Design notes: a nanobody against a VOC domain-containing protein

The target's chain ends in a phenylalanine, an exposed aromatic ring at the tip of a loop and a natural handle for a binder. Around it lie more loop residues, several of them aromatic or nonpolar, and next to these a strand surface that mixes greasy side chains with charged ones. The target is a VOC domain-containing protein, and the sequence shown may be one domain of it.

Target sequence: MHVPEGFGVVTPYIFADGAEKYVRFLEAAFDAREIGRSMAPNGRIANCQLQFSVTTIMISEASEQFPATRAAHYLYVADADAAMAKAVQAGAEKIMDVGDMPYGDRQGGVRDPAGNIWWVSQRLTDEPYF

The binder is a nanobody, a single antibody domain that reaches its target mainly through three loops, CDR1, CDR2 and CDR3.

Starting binder sequence: QVQLVESGGGLVQAGGSLRLSCTASGRTFSIYLMAWFRQAPGKERDRVSAINWSGTKTWYHDSVKGRFTISRDNAKNTVYLQMNSLKPEDTAVYYCAAAAADPDSPPPFGSYWGQGTQVTVSS

Numbering runs sequentially along each chain, so the target's final residue is F130. Every structure and every effect on binding described here is computed, not measured at the bench. The starting design is the first baseline. Its predicted pose is too uncertain for its contacts to be read.

1. This design carries three mutations: F29D and Y32F in CDR1, and D104G in CDR3. Predicted affinity is essentially unchanged, and the baseline stays. The binder's new F32 lies against the target's F130, while D29 and G104 have no lasting contact. Y32F removes a hydroxyl but keeps the ring, which probably suits an aromatic neighbor; any benefit is not visible in the overall result.

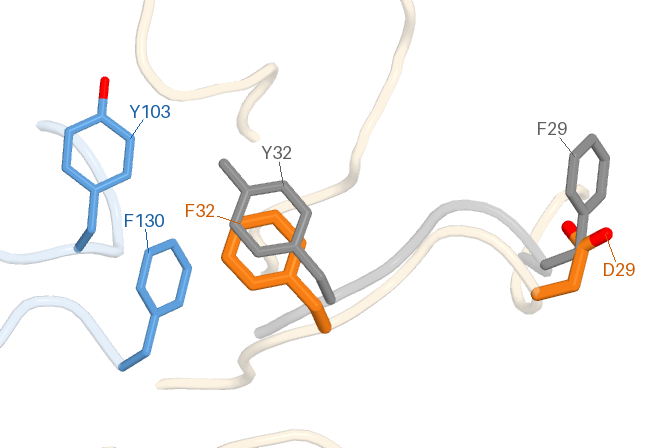
Y32F and F29D in the binder, old side chains gray and new ones orange, with target residues Y103 and F130 in blue. Only one of the repeated predictions is pictured each time, with dashes for its possible hydrogen bonds; the discussion ignores those that don't recur across predictions.

2. The mutation is A97D, in CDR3. Predicted affinity decreases, so the starting design remains the baseline. Neither version has a pose clear enough to show what residue 97 touches. The change puts a negative charge where there was a small nonpolar side chain, and that charge may be costly to bury.

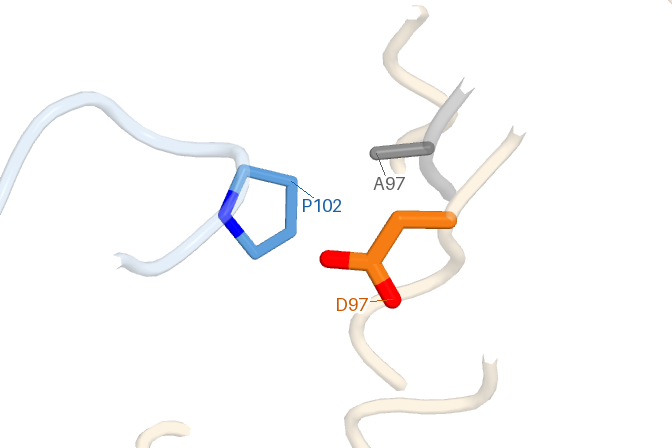
A97D in the binder, with target residue P102.

3. Here L33A shortens a side chain in CDR1. The design is expected to be a weaker binder than the baseline, which is kept. Contacts cannot be read with confidence before or after. Alanine offers much less nonpolar surface than leucine, a plausible reason for the loss.

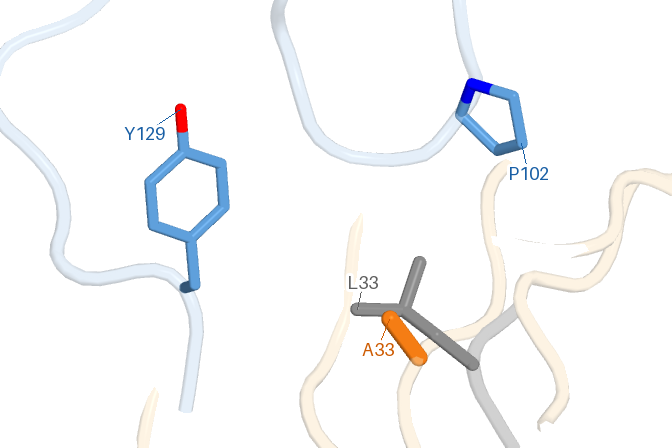
L33A in the binder, with target residues P102 and Y129.

4. Two mutations come together, A35D in CDR1 and F109D in CDR3. Predicted affinity falls, and neither mutation is carried forward. The pose is again unclear on both sides of the comparison. Each mutation swaps a nonpolar side chain for a charged one, which may suit neither position, but the pair cannot be separated.

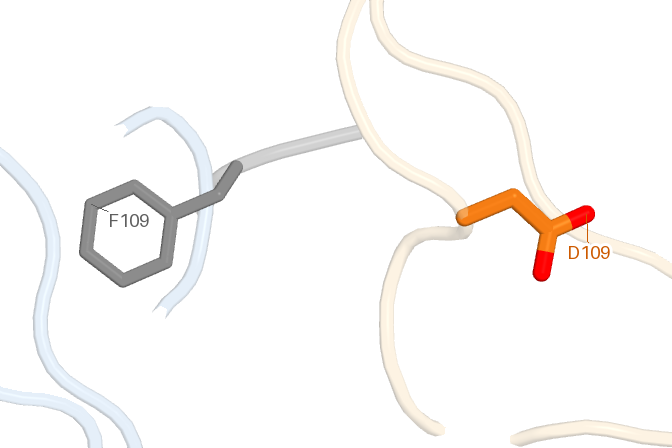
F109D, with the old binder laid onto the new pose; no target residue is close enough to be drawn.

5. P108V changes one residue in CDR3. This too is predicted to bind less well than the baseline, which does not move. No reliable contacts are available for either residue. Valine is as nonpolar as proline, so polarity is an unlikely cause; the loss of proline's rigid ring may matter more.

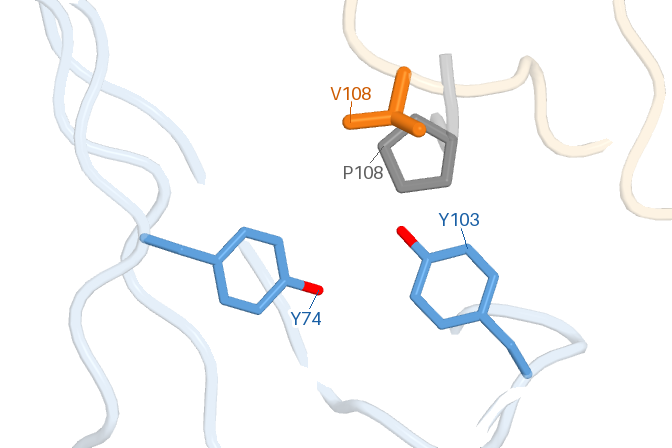
P108V in the binder, with target residues Y74 and Y103.

6. Three CDR3 mutations are combined: A99W, F109Y and S111R. The expected result is a weaker binder, and the baseline holds. Without a dependable pose, the contacts explain nothing directly. The set adds bulk at 99, a hydroxyl at 109 and a positive charge at 111, and any of these could be responsible.

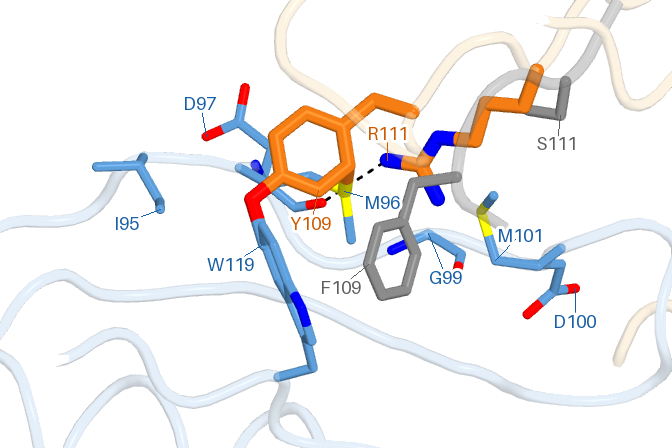
F109Y and S111R in the binder, with target residues including M96, D100, M101 and W119.

7. This design joins A35I in CDR1 to A98I and P108N in CDR3. Predicted affinity decreases relative to the baseline, still the starting design. The pose remains too uncertain to assign contacts. Two small side chains become bulky and a proline becomes polar, so crowding and polarity are both possible reasons.

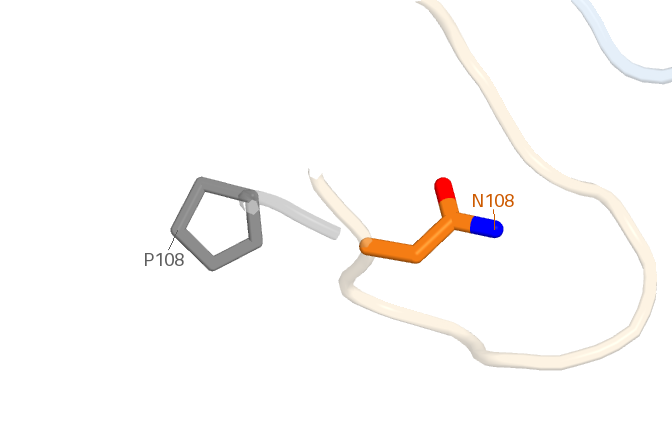
P108N, with the old binder laid onto the new pose; no target residue is close enough to be drawn.

8. Y32F in CDR1 is paired with P107G in CDR3. Predicted affinity increases, and this design becomes the baseline. F32 rests on the target's F130, and G107 makes only slight contact with M96 and W119. Glycine may let the CDR3 loop settle more easily, but the two mutations share the credit.

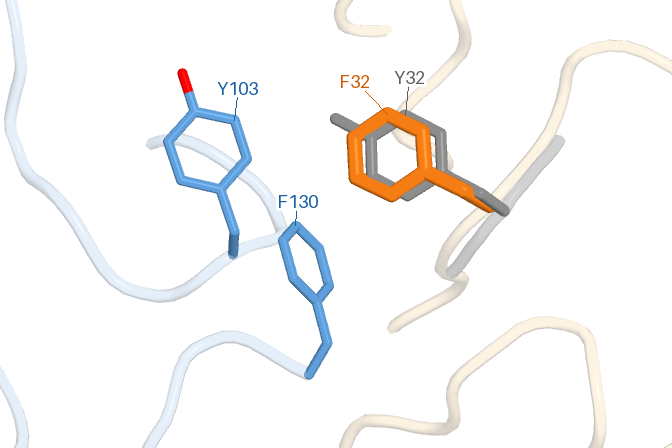
Y32F in the binder, with target residues Y103 and F130.

9. Two valines enter, L33V in CDR1 and S111V in CDR3. The design is expected to be a stronger binder, and both mutations are carried forward. L33 sat against P102 and Y103; V33 sits against P102 and F130. S111 grazed D100, M101 and P102, whereas V111 packs firmly on M101 and P102. Around F130, contacts from A50, N52 and W59 appear, while F32's packing and a hydrogen bond from K57's side chain to the F130 backbone are lost. Replacing a polar serine with a nonpolar valine probably suits M101 and P102, though the pair is not separated.

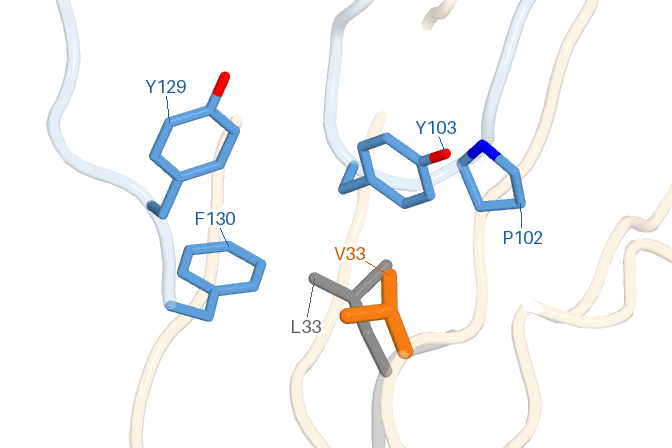
L33V in the binder, with target residues P102, Y103, Y129 and F130.

10. A35P in CDR1, N52G in CDR2 and P108Q in CDR3 are made together. Predicted affinity drops sharply, and the baseline from design 9 stays. There, A35 packs on P102, N52 on F130, and P108 on M96 and W119. After the changes the pose is no longer clear enough to trust any of these contacts. Polar glutamine may be a poor match for M96 and W119, but the other two mutations could contribute as much.

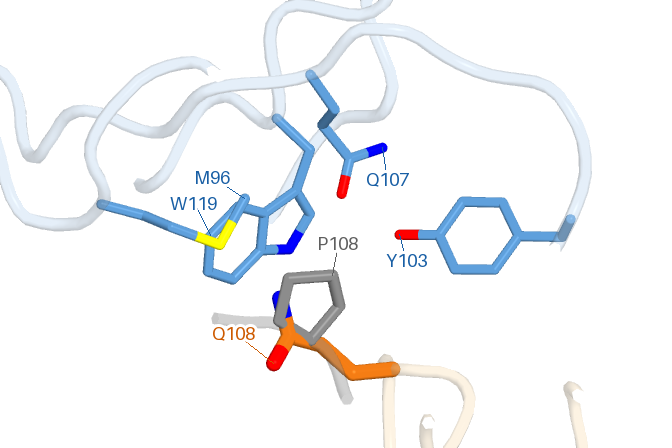
P108Q in the binder, with target residues M96, Y103, Q107 and W119.

11. K57W is a single mutation in CDR2. Predicted affinity increases, and W57 joins the baseline. K57 lay along F130; W57 instead covers E127 and P128, and its side chain hydrogen-bonds to the backbone of P128. F32 now packs on both Y129 and F130, and F37 reaches M101, while V33 and A50 leave F130 and W59 leaves E127. Tryptophan's combination of a broad ring and hydrogen-bonding ability likely suits this end of the target.

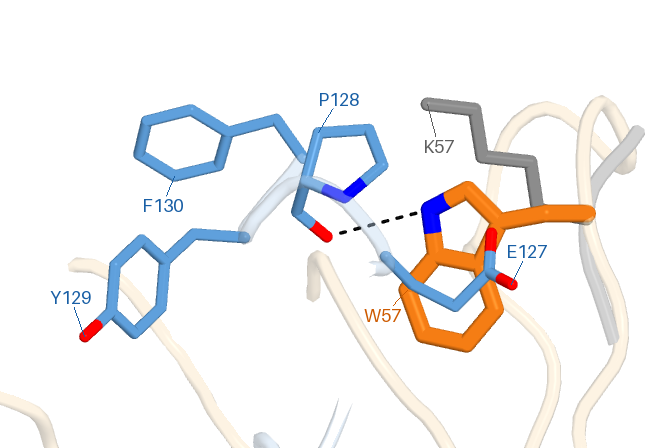
K57W, with the old binder laid onto the new pose and target residues E127, P128, Y129 and F130.

12. W59L in CDR2 and F109Y in CDR3 are tested together. This design is predicted to be a weaker binder, so the baseline keeps W59 and F109. L59 packs on T125, which W59 only brushed. F109 lay against Y103 and Y129, but Y109 keeps only Y103. F32 also loses Y129, and R47 trades its contacts with P102 for a side-chain hydrogen bond to the backbone of M101. Reduced aromatic packing on Y129 may explain the drop, without showing which mutation causes it.

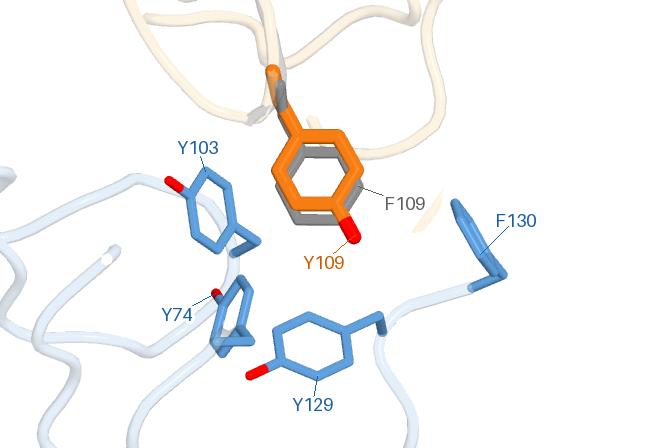
F109Y in the binder, with target residues Y74, Y103, Y129 and F130.

13. The mutations are F29E in CDR1, W53R in CDR2 and D102E in CDR3. Predicted affinity increases, and all three pass into the baseline. None of these residues holds a steady contact with the target before or after. The only gain nearby is V33 packing on Y103. The contacts therefore do not explain the improvement, and no one mutation can be credited.

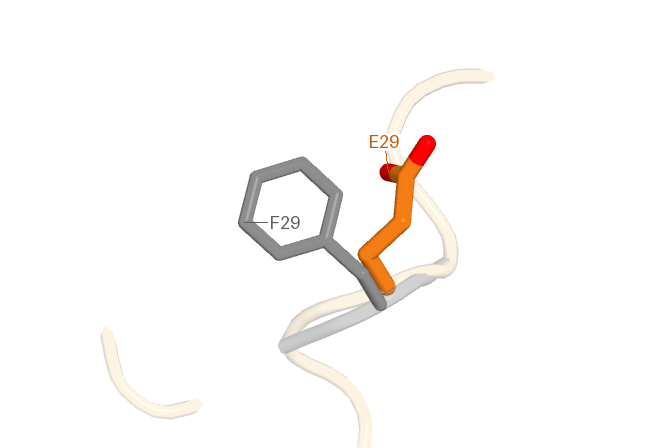
F29E in the binder; no target residue is close enough to be drawn.

14. A99H alters one CDR3 residue. The design is expected to be a much weaker binder, and the baseline keeps A99. Both alanine and histidine pack on Y103. With histidine, however, F32 loses Y103 and Y129 and V33 loses P102, while W59 gains E127. The larger side chain probably disturbs its neighbors, so keeping its own contact is not enough.

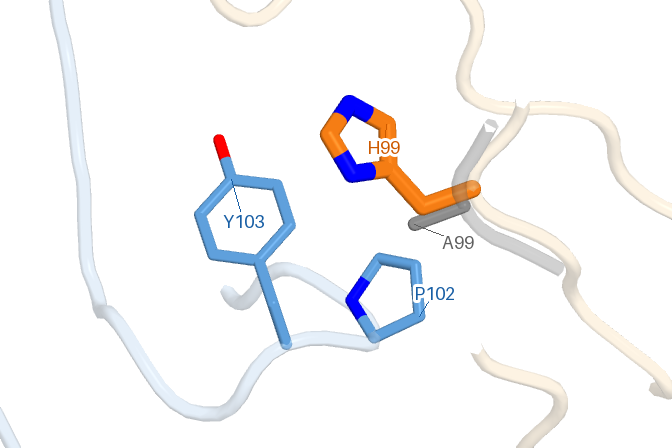
A99H in the binder, with target residues P102 and Y103.

15. F32Y restores the starting tyrosine in CDR1. Predicted affinity decreases greatly, and F32 stays in the baseline. F32 packs on Y103, Y129 and F130; Y32 keeps only F130. V33 loses P102 and Y103, and W57 loses its side-chain hydrogen bond to the P128 backbone. New contacts from W59 to E127 and F109 to Y74 do not make up for this. The added hydroxyl is probably unwelcome among these aromatic rings.

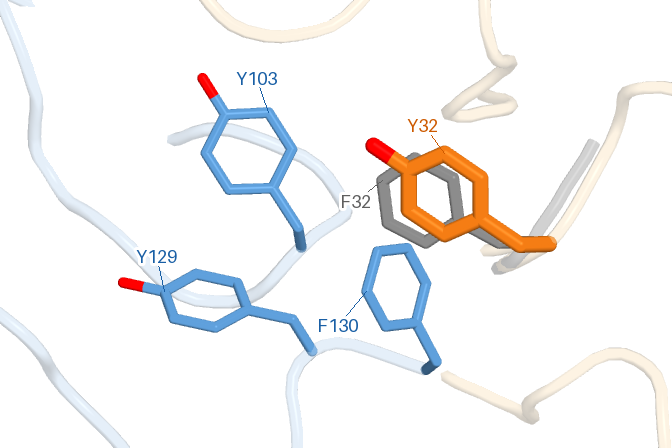
F32Y in the binder, with target residues Y103, Y129 and F130.

16. W57I in CDR2 is combined with P108R in CDR3. A large fall in predicted affinity follows, leaving the baseline unchanged. In the baseline, W57 packs on E127 and P128 and its side chain hydrogen-bonds to the backbones of P128 and F130, while P108 packs on Y74, M96, Q107 and W119. The new pose is too uncertain to show what replaces them. Isoleucine cannot make W57's hydrogen bonds, and arginine brings charge to a largely nonpolar patch; either could be the cause.

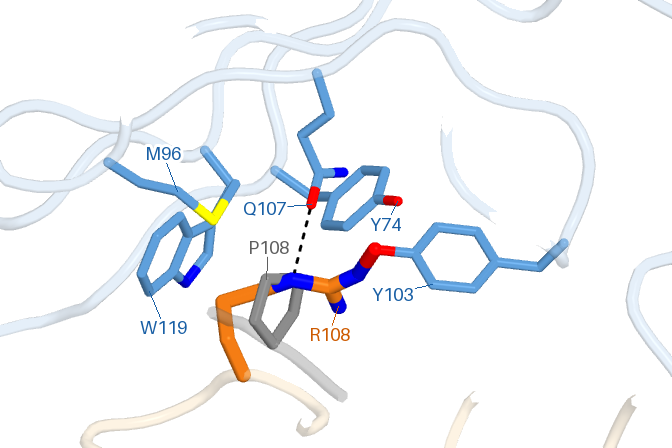
P108R in the binder, with target residues Y74, M96, Q107 and W119.

17. V33Y in CDR1 and F109W in CDR3 both enlarge side chains. The design is predicted to bind far more weakly, and the baseline is retained. Y33 keeps P102 and Y103 and adds a hydrogen bond with E127; W109 keeps Y103 and adds Y129 and F130. R47 also forms a salt bridge with E127. Yet F32 loses Y103 and Y129, and W57 loses its hydrogen bond to P128. The extra bulk may push better-placed residues aside, though its source cannot be isolated.

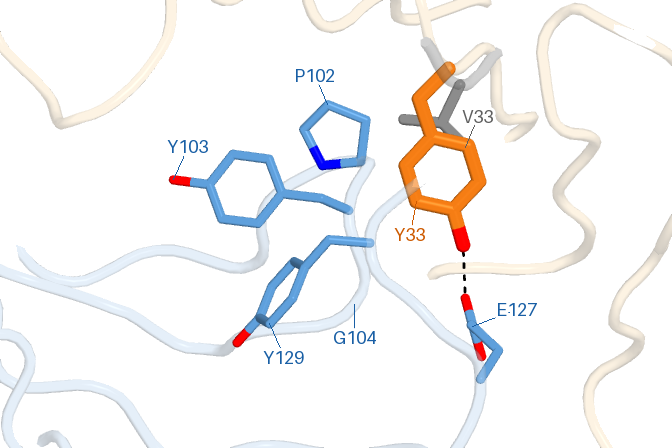
V33Y in the binder, with target residues P102, Y103, E127 and Y129.

18. F32W in CDR1, W59F in CDR2 and F109Y in CDR3 exchange one aromatic for another. Predicted affinity falls steeply, and none is carried forward. W32 still packs on Y103, Y129 and F130, F59 adds E127 to T125, and Y109 stays on Y103. R47 gains a salt bridge with E127, but E44 loses its own with R106. That lost charge pairing may contribute; the contacts do not fully account for so large a fall.

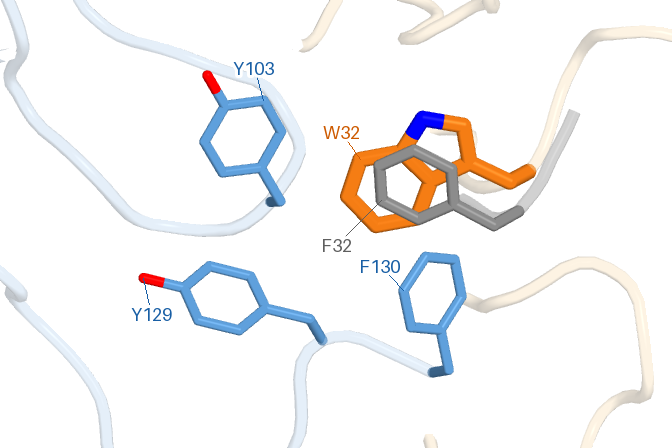
F32W in the binder, with target residues Y103, Y129 and F130.

The best design overall is number 13, predicted to bind far more strongly than the starting design, with a confident computed interface.

Final binder sequence: QVQLVESGGGLVQAGGSLRLSCTASGRTESIFVMAWFRQAPGKERDRVSAINRSGTWTWYHDSVKGRFTISRDNAKNTVYLQMNSLKPEDTAVYYCAAAAAEPDSPGPFGVYWGQGTQVTVSS

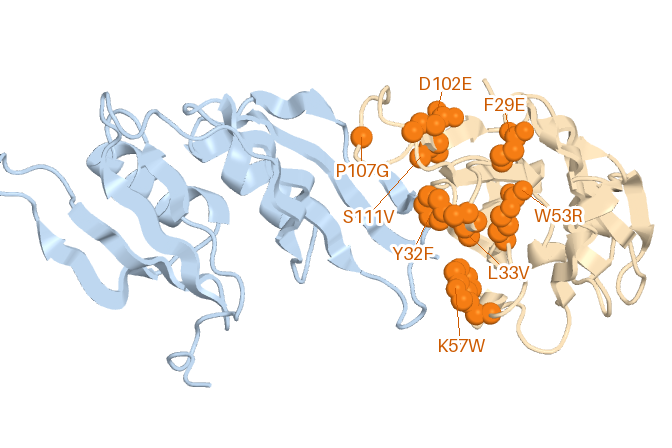
The whole final complex, target pale blue and binder pale orange, with side chains that differ from the start shown as orange spheres.

What this target wants, as far as the predictions favor anything, is a nonpolar and aromatic surface with a few well-placed polar links. Position 32 carries much of the contact with Y103, Y129 and F130. Phenylalanine is favored there: tyrosine alone is costly, and tryptophan fares badly in company. Position 57 favors tryptophan, which covers E127 and P128 and hydrogen-bonds to the backbone at the chain's end.

Near P102 and Y103, position 33 favors a mid-sized nonpolar side chain. Alanine weakens the starting design, valine appears in a winning pair, and tyrosine in a losing one. Positions 35, 97 and 99 seem to need small alanines; the evidence is clearest for A97D and A99H, each made alone. Valine at 111 suits M101 and P102, with credit shared with V33.

Proline at 108 sits on Y74, M96, Q107 and W119. Valine alone weakens binding in the predictions, and asparagine, glutamine and arginine all appear in weaker designs. Phenylalanine at 109 and tryptophan at 59 are also best kept, though their replacements were never tested alone. In the framework, E44 pairs with R106 and R47 holds P102, while D46 lies near the like-charged D100, an untested weak spot.

The main things to avoid are charge or added bulk in the CDR3 contact surface, and new contacts bought by displacing F32 or W57.